The target is a rhodanese-like domain-containing protein from Acidipropionibacterium: MLDVREDWERGIVSIPDDRWVPLGRIREGGWSAVADAVADPAGNAPAEVVVYCKAGVRSAEAVRLLSAGAPAGTRLRSLAGGVLAVPGAPRY

The starting design is an 81-residue minibinder: PPPSRFELRFRLRGGVLQVIVRSPEELIRKLPPDLAAVARGALAEVRRHDPNASNQDVLGAIAEDLAHYLGAEEAEFRPLN

Predicted structure:
Amino acid sequence: MLDVREDWERGIVSIPDDRWVPLGRIREGGWSAVADAVADPAGNAPAEVVVYCKAGVRSAEAVRLLSAGAPAGTRLRSLAGGVLAVPGAPRY
Amino acid sequence: PPPSRFELRFRLRGGVLQVIVRSPEELIRKLPPDLAAVARGALAEVRRHDPNASNQDVLGAIAEDLAHYLGAEEAEFRPLN
């Protein structure tokens, strides 16, 4: 799971064991902005990256921006409805 | 140069809501009262945590809250240049 929200949103709620790269960095650097954060323990690109934000809008943009540079073996998905759709999510 | 126009597009059960704006303030002026209230809340929350937030960042947050409030099936936020 890759969180693309702003730093202050991390303190409200976050998904356990997620990684974090704010969307602004992805707009600037594309895949290179996230490559290290999403790498598996061996340093390789993962088979799948699920991107999330508050309600799914920013994460859908992130997936579009990442598509051009992502390795061929890496599948990109946006979490529909974002963290607010996760059962038991606290209110913003 | 940084983008100056932004599209917000929401696929709803009864159709599509689309708006193109230059700023959060322009969007709030164009929205019906219930949506404007949602947008004002999102703007205030973002600026409380980052007073220098860009129009793009604020509009992205507004789009998130509008999509959630509207129950949008899909939502898109993108710069137009």
């Amino acid at each position: 799971m890759l969180d693309v929200r702003e730093d202050w949103e991390r303190g409200i709620v976050s998904i356990p064991d997620d990684r974090w790269v704010p969307l602004g960095r992805i707009r600037e650097g594309g895949w290179s902005a996230v490559a290290d954060a999403v790498a598996d323990p061996a340093g390789n690109a993962p088979a799948e990256v699920v991107v999330y934000c508050k309600a799914g809008v920013r994460s859908a943009e992130a997936v579009r921006l990442l598509s051009a540079g992502a390795p061929a073996g890496t599948r990109l998905r946006s979490l529909a409805g974002g963290v607010l759709a996760v059962p038991g999510a606290p209110r913003y | 140069p940084p983008p100056s126009r932004f599209e917000l597009r929401f696929r709803l059960r009864g159709g599509v809501l689309q708006v193109i704006v230059r700023s959060p303030e322009e969007l709030i002026r164009k929205l019906p009262p219930d949506l404007a209230a949602v947008a004002r809340g999102a703007l205030a929350e973002v600026r409380r945590h980052d007073p220098n937030a860009s129009n793009q960042d604020v509009l992205g947050a507004i789009a998130e809250d509008l999509a959630h409030y509207l129950g949008a099936e899909e939502a898109e936020f993108r710069p137009l240049n």

The site includes a target loop running from Cys53 to Gly56 and the helix that follows it, beginning with Val57 and Arg58. The target's Glu6, Trp8, Arg27 and Leu84 lie around this stretch. The binder makes most of its contacts through its third helix, while its second helix rests against Trp8.

All structures and outcomes here come from computation, and none from experiment. Each mutant is compared with the parent, meaning the best design up to that point.

## Mutant 1: E64A

The binder's Glu64, in the third helix, hydrogen-bonds to the target backbone from Lys54 through Val57 and forms a salt bridge with Arg58. With alanine in its place, the mutant is predicted to bind much more weakly, and it has no reliable docked structure. A methyl group can make neither kind of interaction, which probably explains the loss.

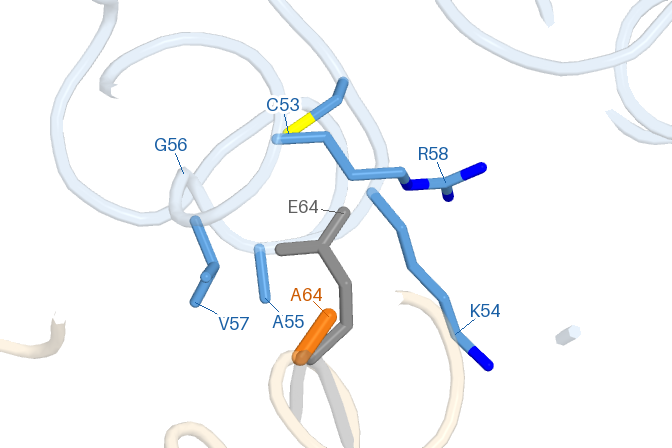
E64A laid onto the parent's pose, with the old side chain in gray, the new one in orange and target residues Cys53 to Arg58 in blue. Throughout, dashed lines are the polar contacts of just the one model drawn; some don't hold up in repeat predictions, and the text doesn't count them.

## Mutant 2: F77I

Phe77, on the binder's third strand, only grazes the target's Arg27, Val57, Glu61 and Arg64. Predicted affinity decreases when it becomes isoleucine, and the mutant cannot be placed on the target with confidence. Such light contacts hardly explain this, though the ring may support the binder's own fold.

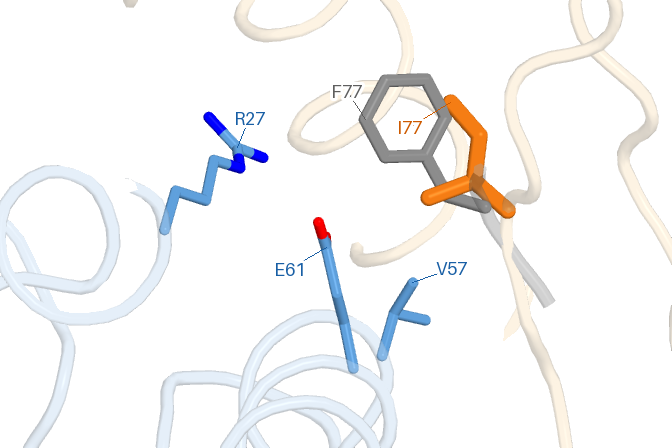
F77I with the target's Arg27, Val57 and Glu61.

## Mutant 3: A61F

Ala61, in the binder's third helix, has no lasting contact with the target. Changed to phenylalanine, it gives a mutant predicted to bind much more tightly, which becomes the parent.

The new ring packs against the target's Trp8, Glu9, Lys54 and Tyr92, while the binder's Glu64 trades a backbone hydrogen bond at Gly56 for one at Arg58. Phenylalanine probably fills space that alanine leaves empty, burying itself against aromatic rings and the carbon stems of charged side chains.

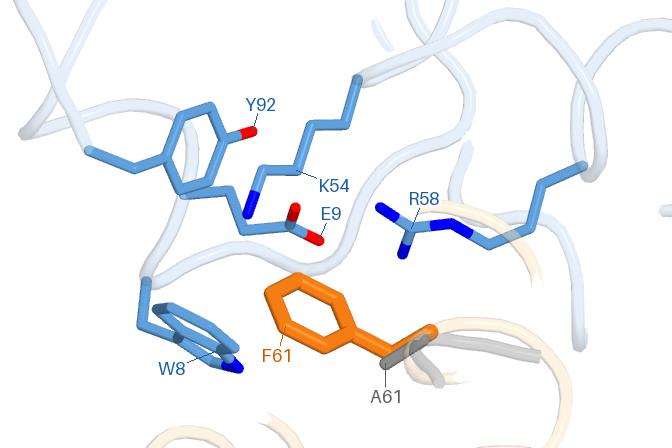
A61F with the target's Trp8, Glu9, Lys54, Arg58 and Tyr92.

## Mutant 4: D57Y

The binder's Asp57, also in the third helix, forms a salt bridge with the target's Arg27 but sits near the like-charged Glu6. With tyrosine here, the design is expected to be a much weaker binder. Tyr57 packs on Glu6 and hydrogen-bonds to Trp8, but the salt bridge is gone. That ion pair seems to be worth more than the new contacts and the relief of repulsion together.

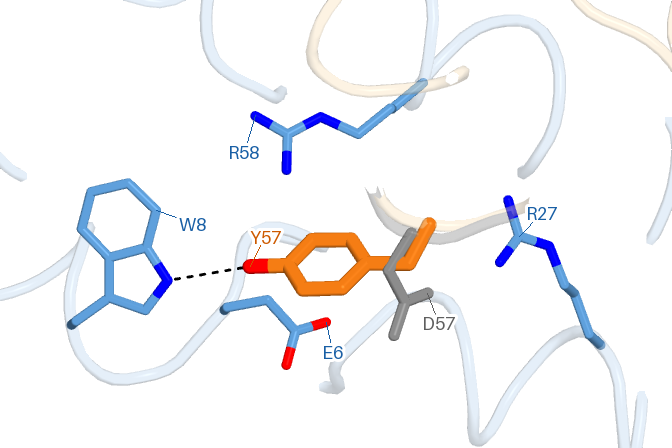
D57Y with the target's Glu6, Trp8, Arg27 and Arg58.

## Mutant 5: G60N

Gly60 lies on the binder's third helix and just brushes the target's Arg58. Asparagine in this position is predicted to bind far worse. It packs on Arg58 and hydrogen-bonds to the target's Glu61, but the binder's Phe61 loses touch with Tyr92 and its Glu64 stops packing on Lys54. The added side chain may be nudging the helix out of position.

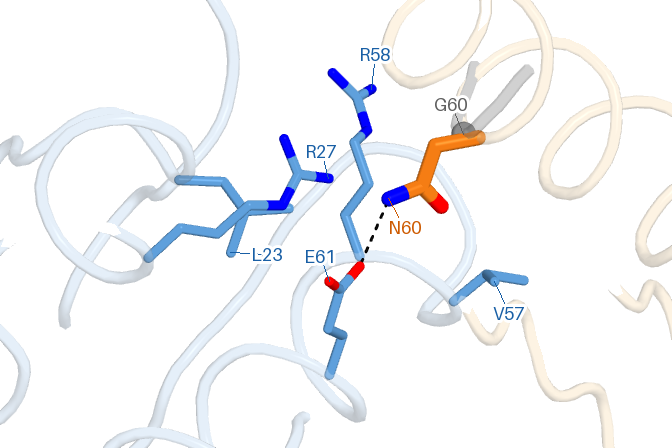
G60N with the target's Leu23, Arg27, Val57, Arg58 and Glu61.

## Mutant 6: D65W

Tryptophan replaces Asp65, a third-helix residue of the binder that forms a salt bridge with the target's Lys54. Predicted affinity decreases sharply, and no dependable model of the complex emerges. The lost charge pair, the bulk of the indole ring, or both could be responsible.

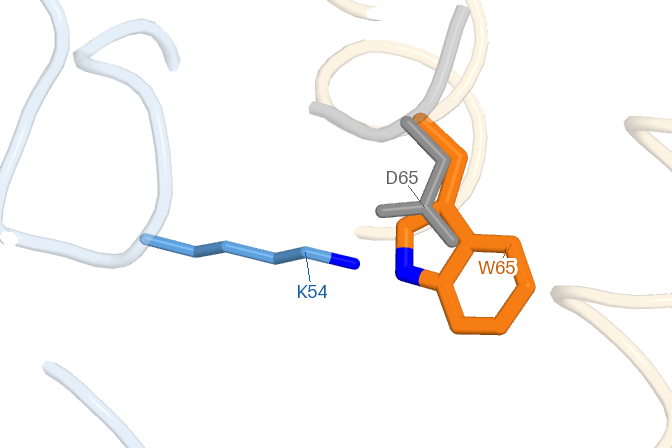
D65W with the target's Lys54.

## Mutant 7: E64Q

In the current parent, the binder's Glu64 hydrogen-bonds to the backbone of the target's Lys54, Ala55, Val57 and Arg58, and pairs with the Arg58 side chain. Glutamine has nearly the same shape but no charge. The mutant is predicted to bind much more weakly.

Gln64 keeps the hydrogen bonds to Lys54 and Ala55, but loses those to Val57 and Arg58 along with the salt bridge. Backbone NH groups at the start of a helix suit an anion, so negative charge is probably what this spot needs.

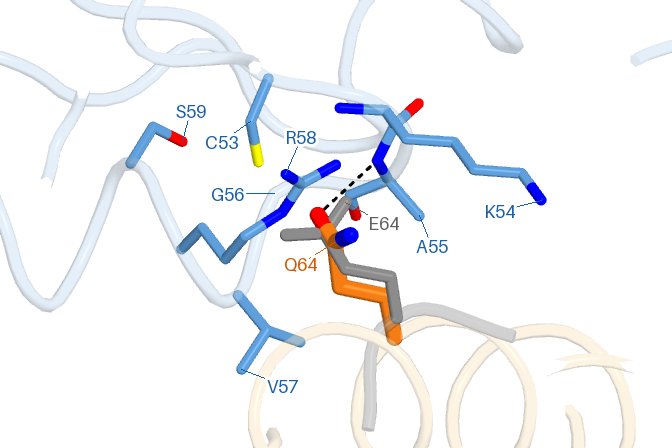
E64Q with target residues Cys53 to Ser59.

## Mutant 8: A67L

Ala67, further along the binder's third helix, makes only faint contact with the target's Val57. Enlarging it to leucine gives a design expected to be a weaker binder. Leu67 does pack on Ala55 and Val57, so the contacts alone do not explain the decline. It may crowd the target loop.

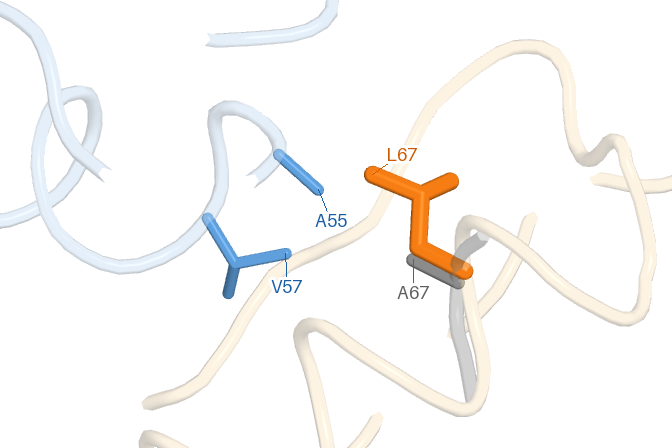
A67L with the target's Ala55 and Val57.

## Mutant 9: P79K

Pro79, on the binder's third strand, lightly touches the target's Glu61. Swapping it for lysine leaves predicted affinity about the same, and the parent is kept. Lys79 finds no stable partner despite the nearby glutamate, which suggests that this position is peripheral.

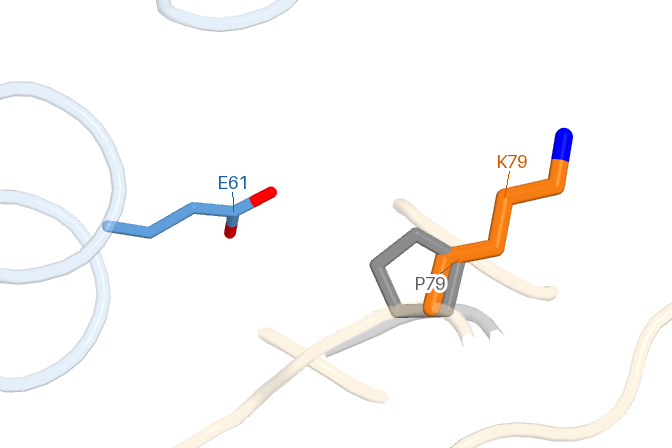
P79K with the target's Glu61.

## Mutant 10: E64D

This edit shortens the binder's Glu64 by one carbon, keeping the carboxylate that engages the target's loop backbone and Arg58. The mutant is predicted to bind more tightly and takes over as the parent.

Asp64 retains the salt bridge and hydrogen-bonds to the backbone of Gly56, Val57 and Arg58. The binder's Ala63 and Ala75 now pack on the target's Val57 as well. The shorter side chain plausibly draws the two proteins closer while still delivering its charge.

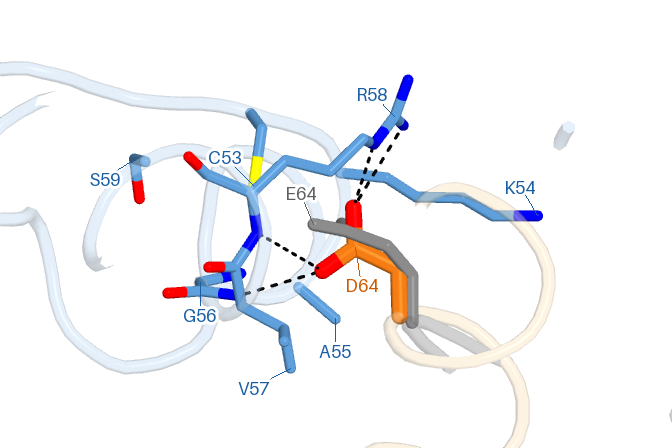
E64D with target residues Cys53 to Ser59.

## Mutant 11: H68V

The binder's His68, late in the third helix, packs on the target's Leu84. With valine there, the design is predicted to bind worse. Val68 scarcely reaches Ala55 and Leu84, and the binder's Ala63 comes away from Val57. Valine is probably too short for the gap, and its branched shape is less suited to a helix.

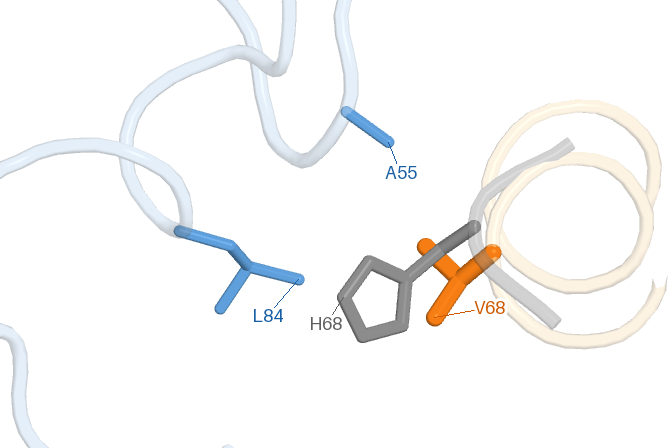
H68V with the target's Ala55 and Leu84.

## Mutant 12: G60R

The binder's Gly60, in glancing contact with the target's Arg58, now becomes arginine. Predicted affinity decreases steeply. Arg60 packs on Leu23, Arg27 and Arg58 and forms a salt bridge with the target's Glu61, but it also brings positive charge near Arg27. The binder's Gln56 stops packing on Arg27, and Ala63 on Val57. As with asparagine, the new contacts seem to come at the expense of the surrounding fit.

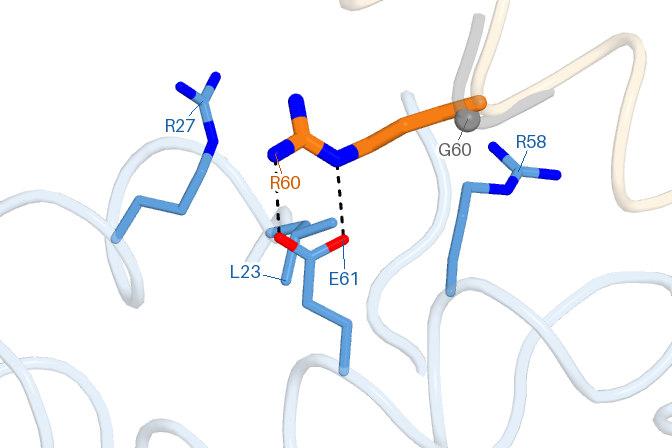
G60R with the target's Leu23, Arg27, Arg58 and Glu61.

## Mutant 13: V46L, H49I and A63V

Val46 and His49, in the binder's second helix, both pack on the target's Trp8, while Ala63 in the third helix packs on Val57. Changing them to leucine, isoleucine and valine, respectively, gives a mutant expected to be a much weaker binder, with no trustworthy bound structure. The new shapes may disrupt close packing, but the effect cannot be assigned to any one edit.

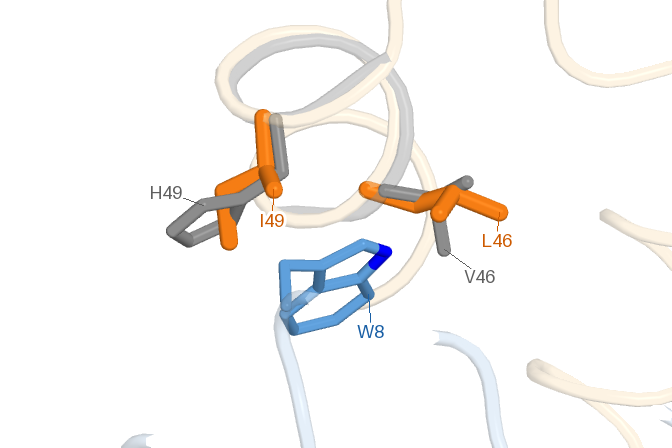
V46L and H49I laid onto the parent's pose, with the target's Trp8.

## Mutant 14: G60D

Here aspartate replaces the binder's Gly60, which barely meets the target's Arg58. The mutant is predicted to bind far worse. Asp60 forms a salt bridge with Arg27 and packs on Arg58, but lies close to the target's like-charged Glu61. The binder's Ala63 loses its packing on Val57, and Asp64 its packing on Lys54.

Neutral, positive and negative side chains have all lowered predicted affinity here. The simplest inference is that the helix sits too close to the target to make room for them.

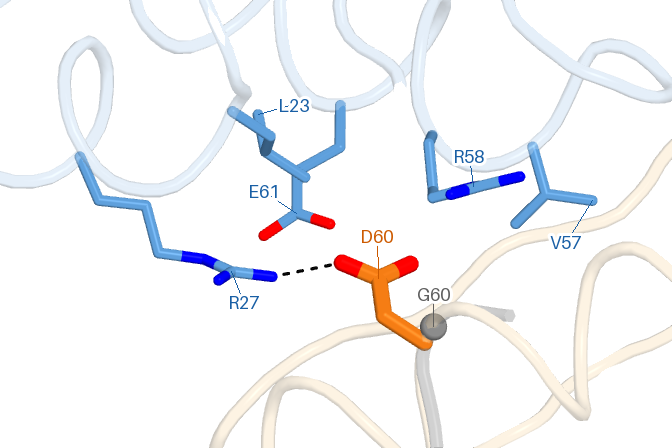
G60D with the target's Leu23, Arg27, Val57, Arg58 and Glu61.

## Mutant 15: Q56K

Gln56, early in the binder's third helix, packs on the target's Arg27. With lysine, the design is predicted to bind much more weakly. Lys56 still packs there, but it sets one positive charge against another, and that repulsion is the likely cause. Elsewhere the binder's Glu76 gains a salt bridge with the target's Arg64, while Ala75 loses contact with Val57.

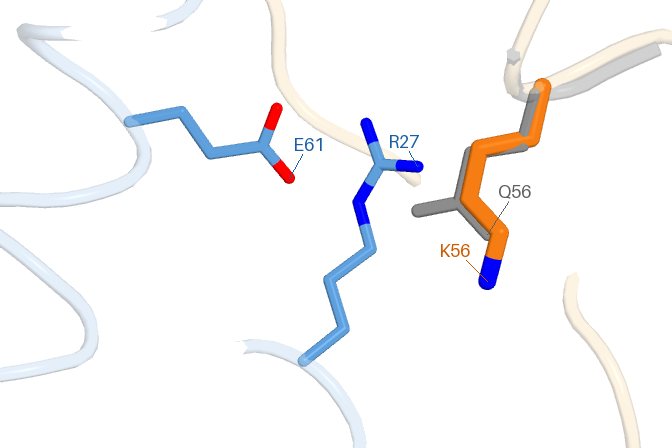
Q56K with the target's Arg27 and Glu61.

## Mutant 16: P1Q, L35E and P79A

Neither Pro1, at the binder's N-terminus, nor Leu35, in its second helix, has a persistent target contact, and Pro79 only skims the target's Glu61. They become glutamine, glutamate and alanine, respectively. Predicted affinity increases, and this mutant is the new parent.

None of the new residues makes steady contact with the target, so the contacts do not explain the gain. An effect on the binder's own structure is possible, and no single edit can take the credit.

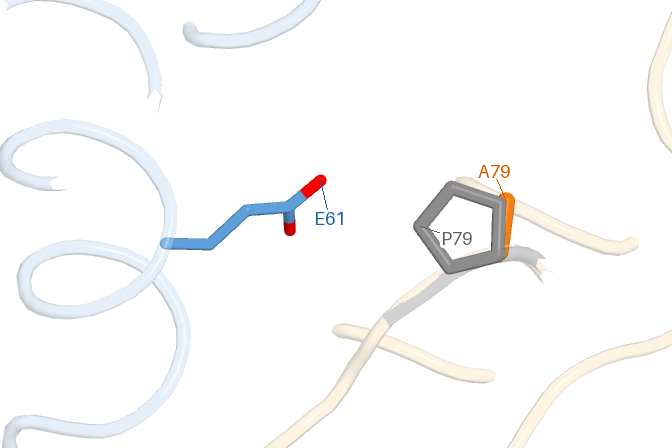
P79A with the target's Glu61.

## Mutant 17: D64Y

The binder's Asp64 now hydrogen-bonds to the backbone of the target's Ala55, Gly56 and Val57 and forms a salt bridge with Arg58. Tyrosine in its place is predicted to bind far worse, and the position of the mutant on the target is uncertain. A large neutral ring probably neither fits against the loop nor replaces the charge, consistent with the alanine and glutamine results.

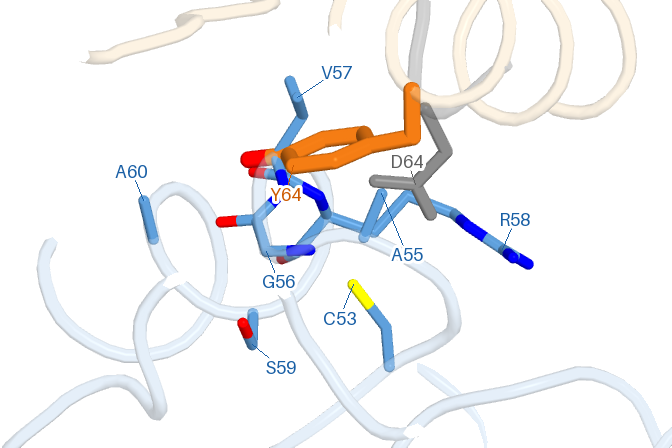
D64Y laid onto the parent's pose, with the target's Cys53 and Ala55 to Ala60.

## Mutant 18: F61H

In this parent, the binder's Phe61 packs on the target's Trp8, Glu9, Lys54 and Arg58. With the smaller, more polar histidine, the design is expected to be a weaker binder. His61 still packs on Trp8 and Arg58 and adds a hydrogen bond to Arg58, but it no longer packs on Glu9 or Lys54. Filling this space with a nonpolar ring appears to matter more than the added bond.

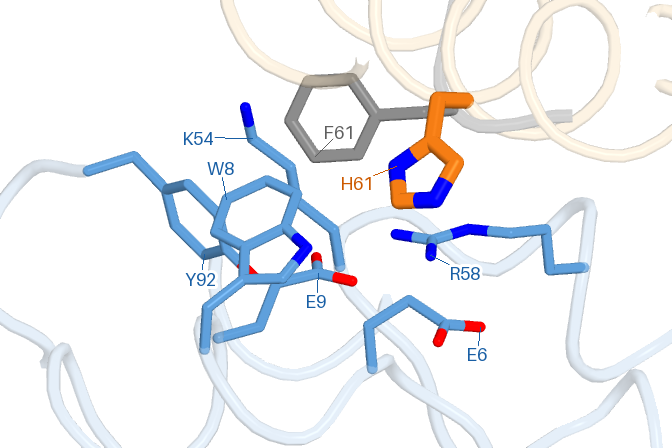
F61H with the target's Glu6, Trp8, Glu9, Lys54, Arg58 and Tyr92.

## What this target wants from a binder

The best design overall is mutant 16, which carries P1Q, L35E, A61F, E64D and P79A: QPPSRFELRFRLRGGVLQVIVRSPEELIRKLPPDEAAVARGALAEVRRHDPNASNQDVLGFIADDLAHYLGAEEAEFRALN

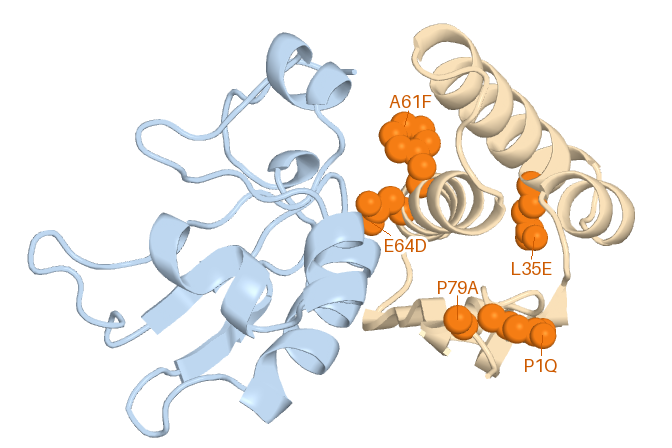
The final complex, with the target in pale blue, the binder in pale orange and side chains that differ from the start as orange spheres.

This design has a confidently modelled interface and is predicted to bind much more tightly than the starting one.

The predictions favor two main anchors on the binder's third helix. Position 64 needs a carboxylate, preferably aspartate, to meet the target's loop backbone and Arg58. Position 61 does best with phenylalanine, packed among the target's Trp8, Glu9, Lys54 and Arg58. Around these, they favor keeping the binder's Asp57 and Asp65 paired with the target's Arg27 and Lys54, a neutral Gln56 against Arg27, and His68 against Leu84. The binder's Val46 and His49 on Trp8, and Ala63 on Val57, are reasonable to keep, though they were only changed together.

The predictions also favor leaving tight spots small, with glycine at binder position 60 and alanine at 67, and retaining Phe77. Avoid positive charge beside the target's Arg27, and avoid trading the binder's salt-bridging acids for neutral residues. Be wary, too, of side chains that add contacts of their own while loosening the packing around them.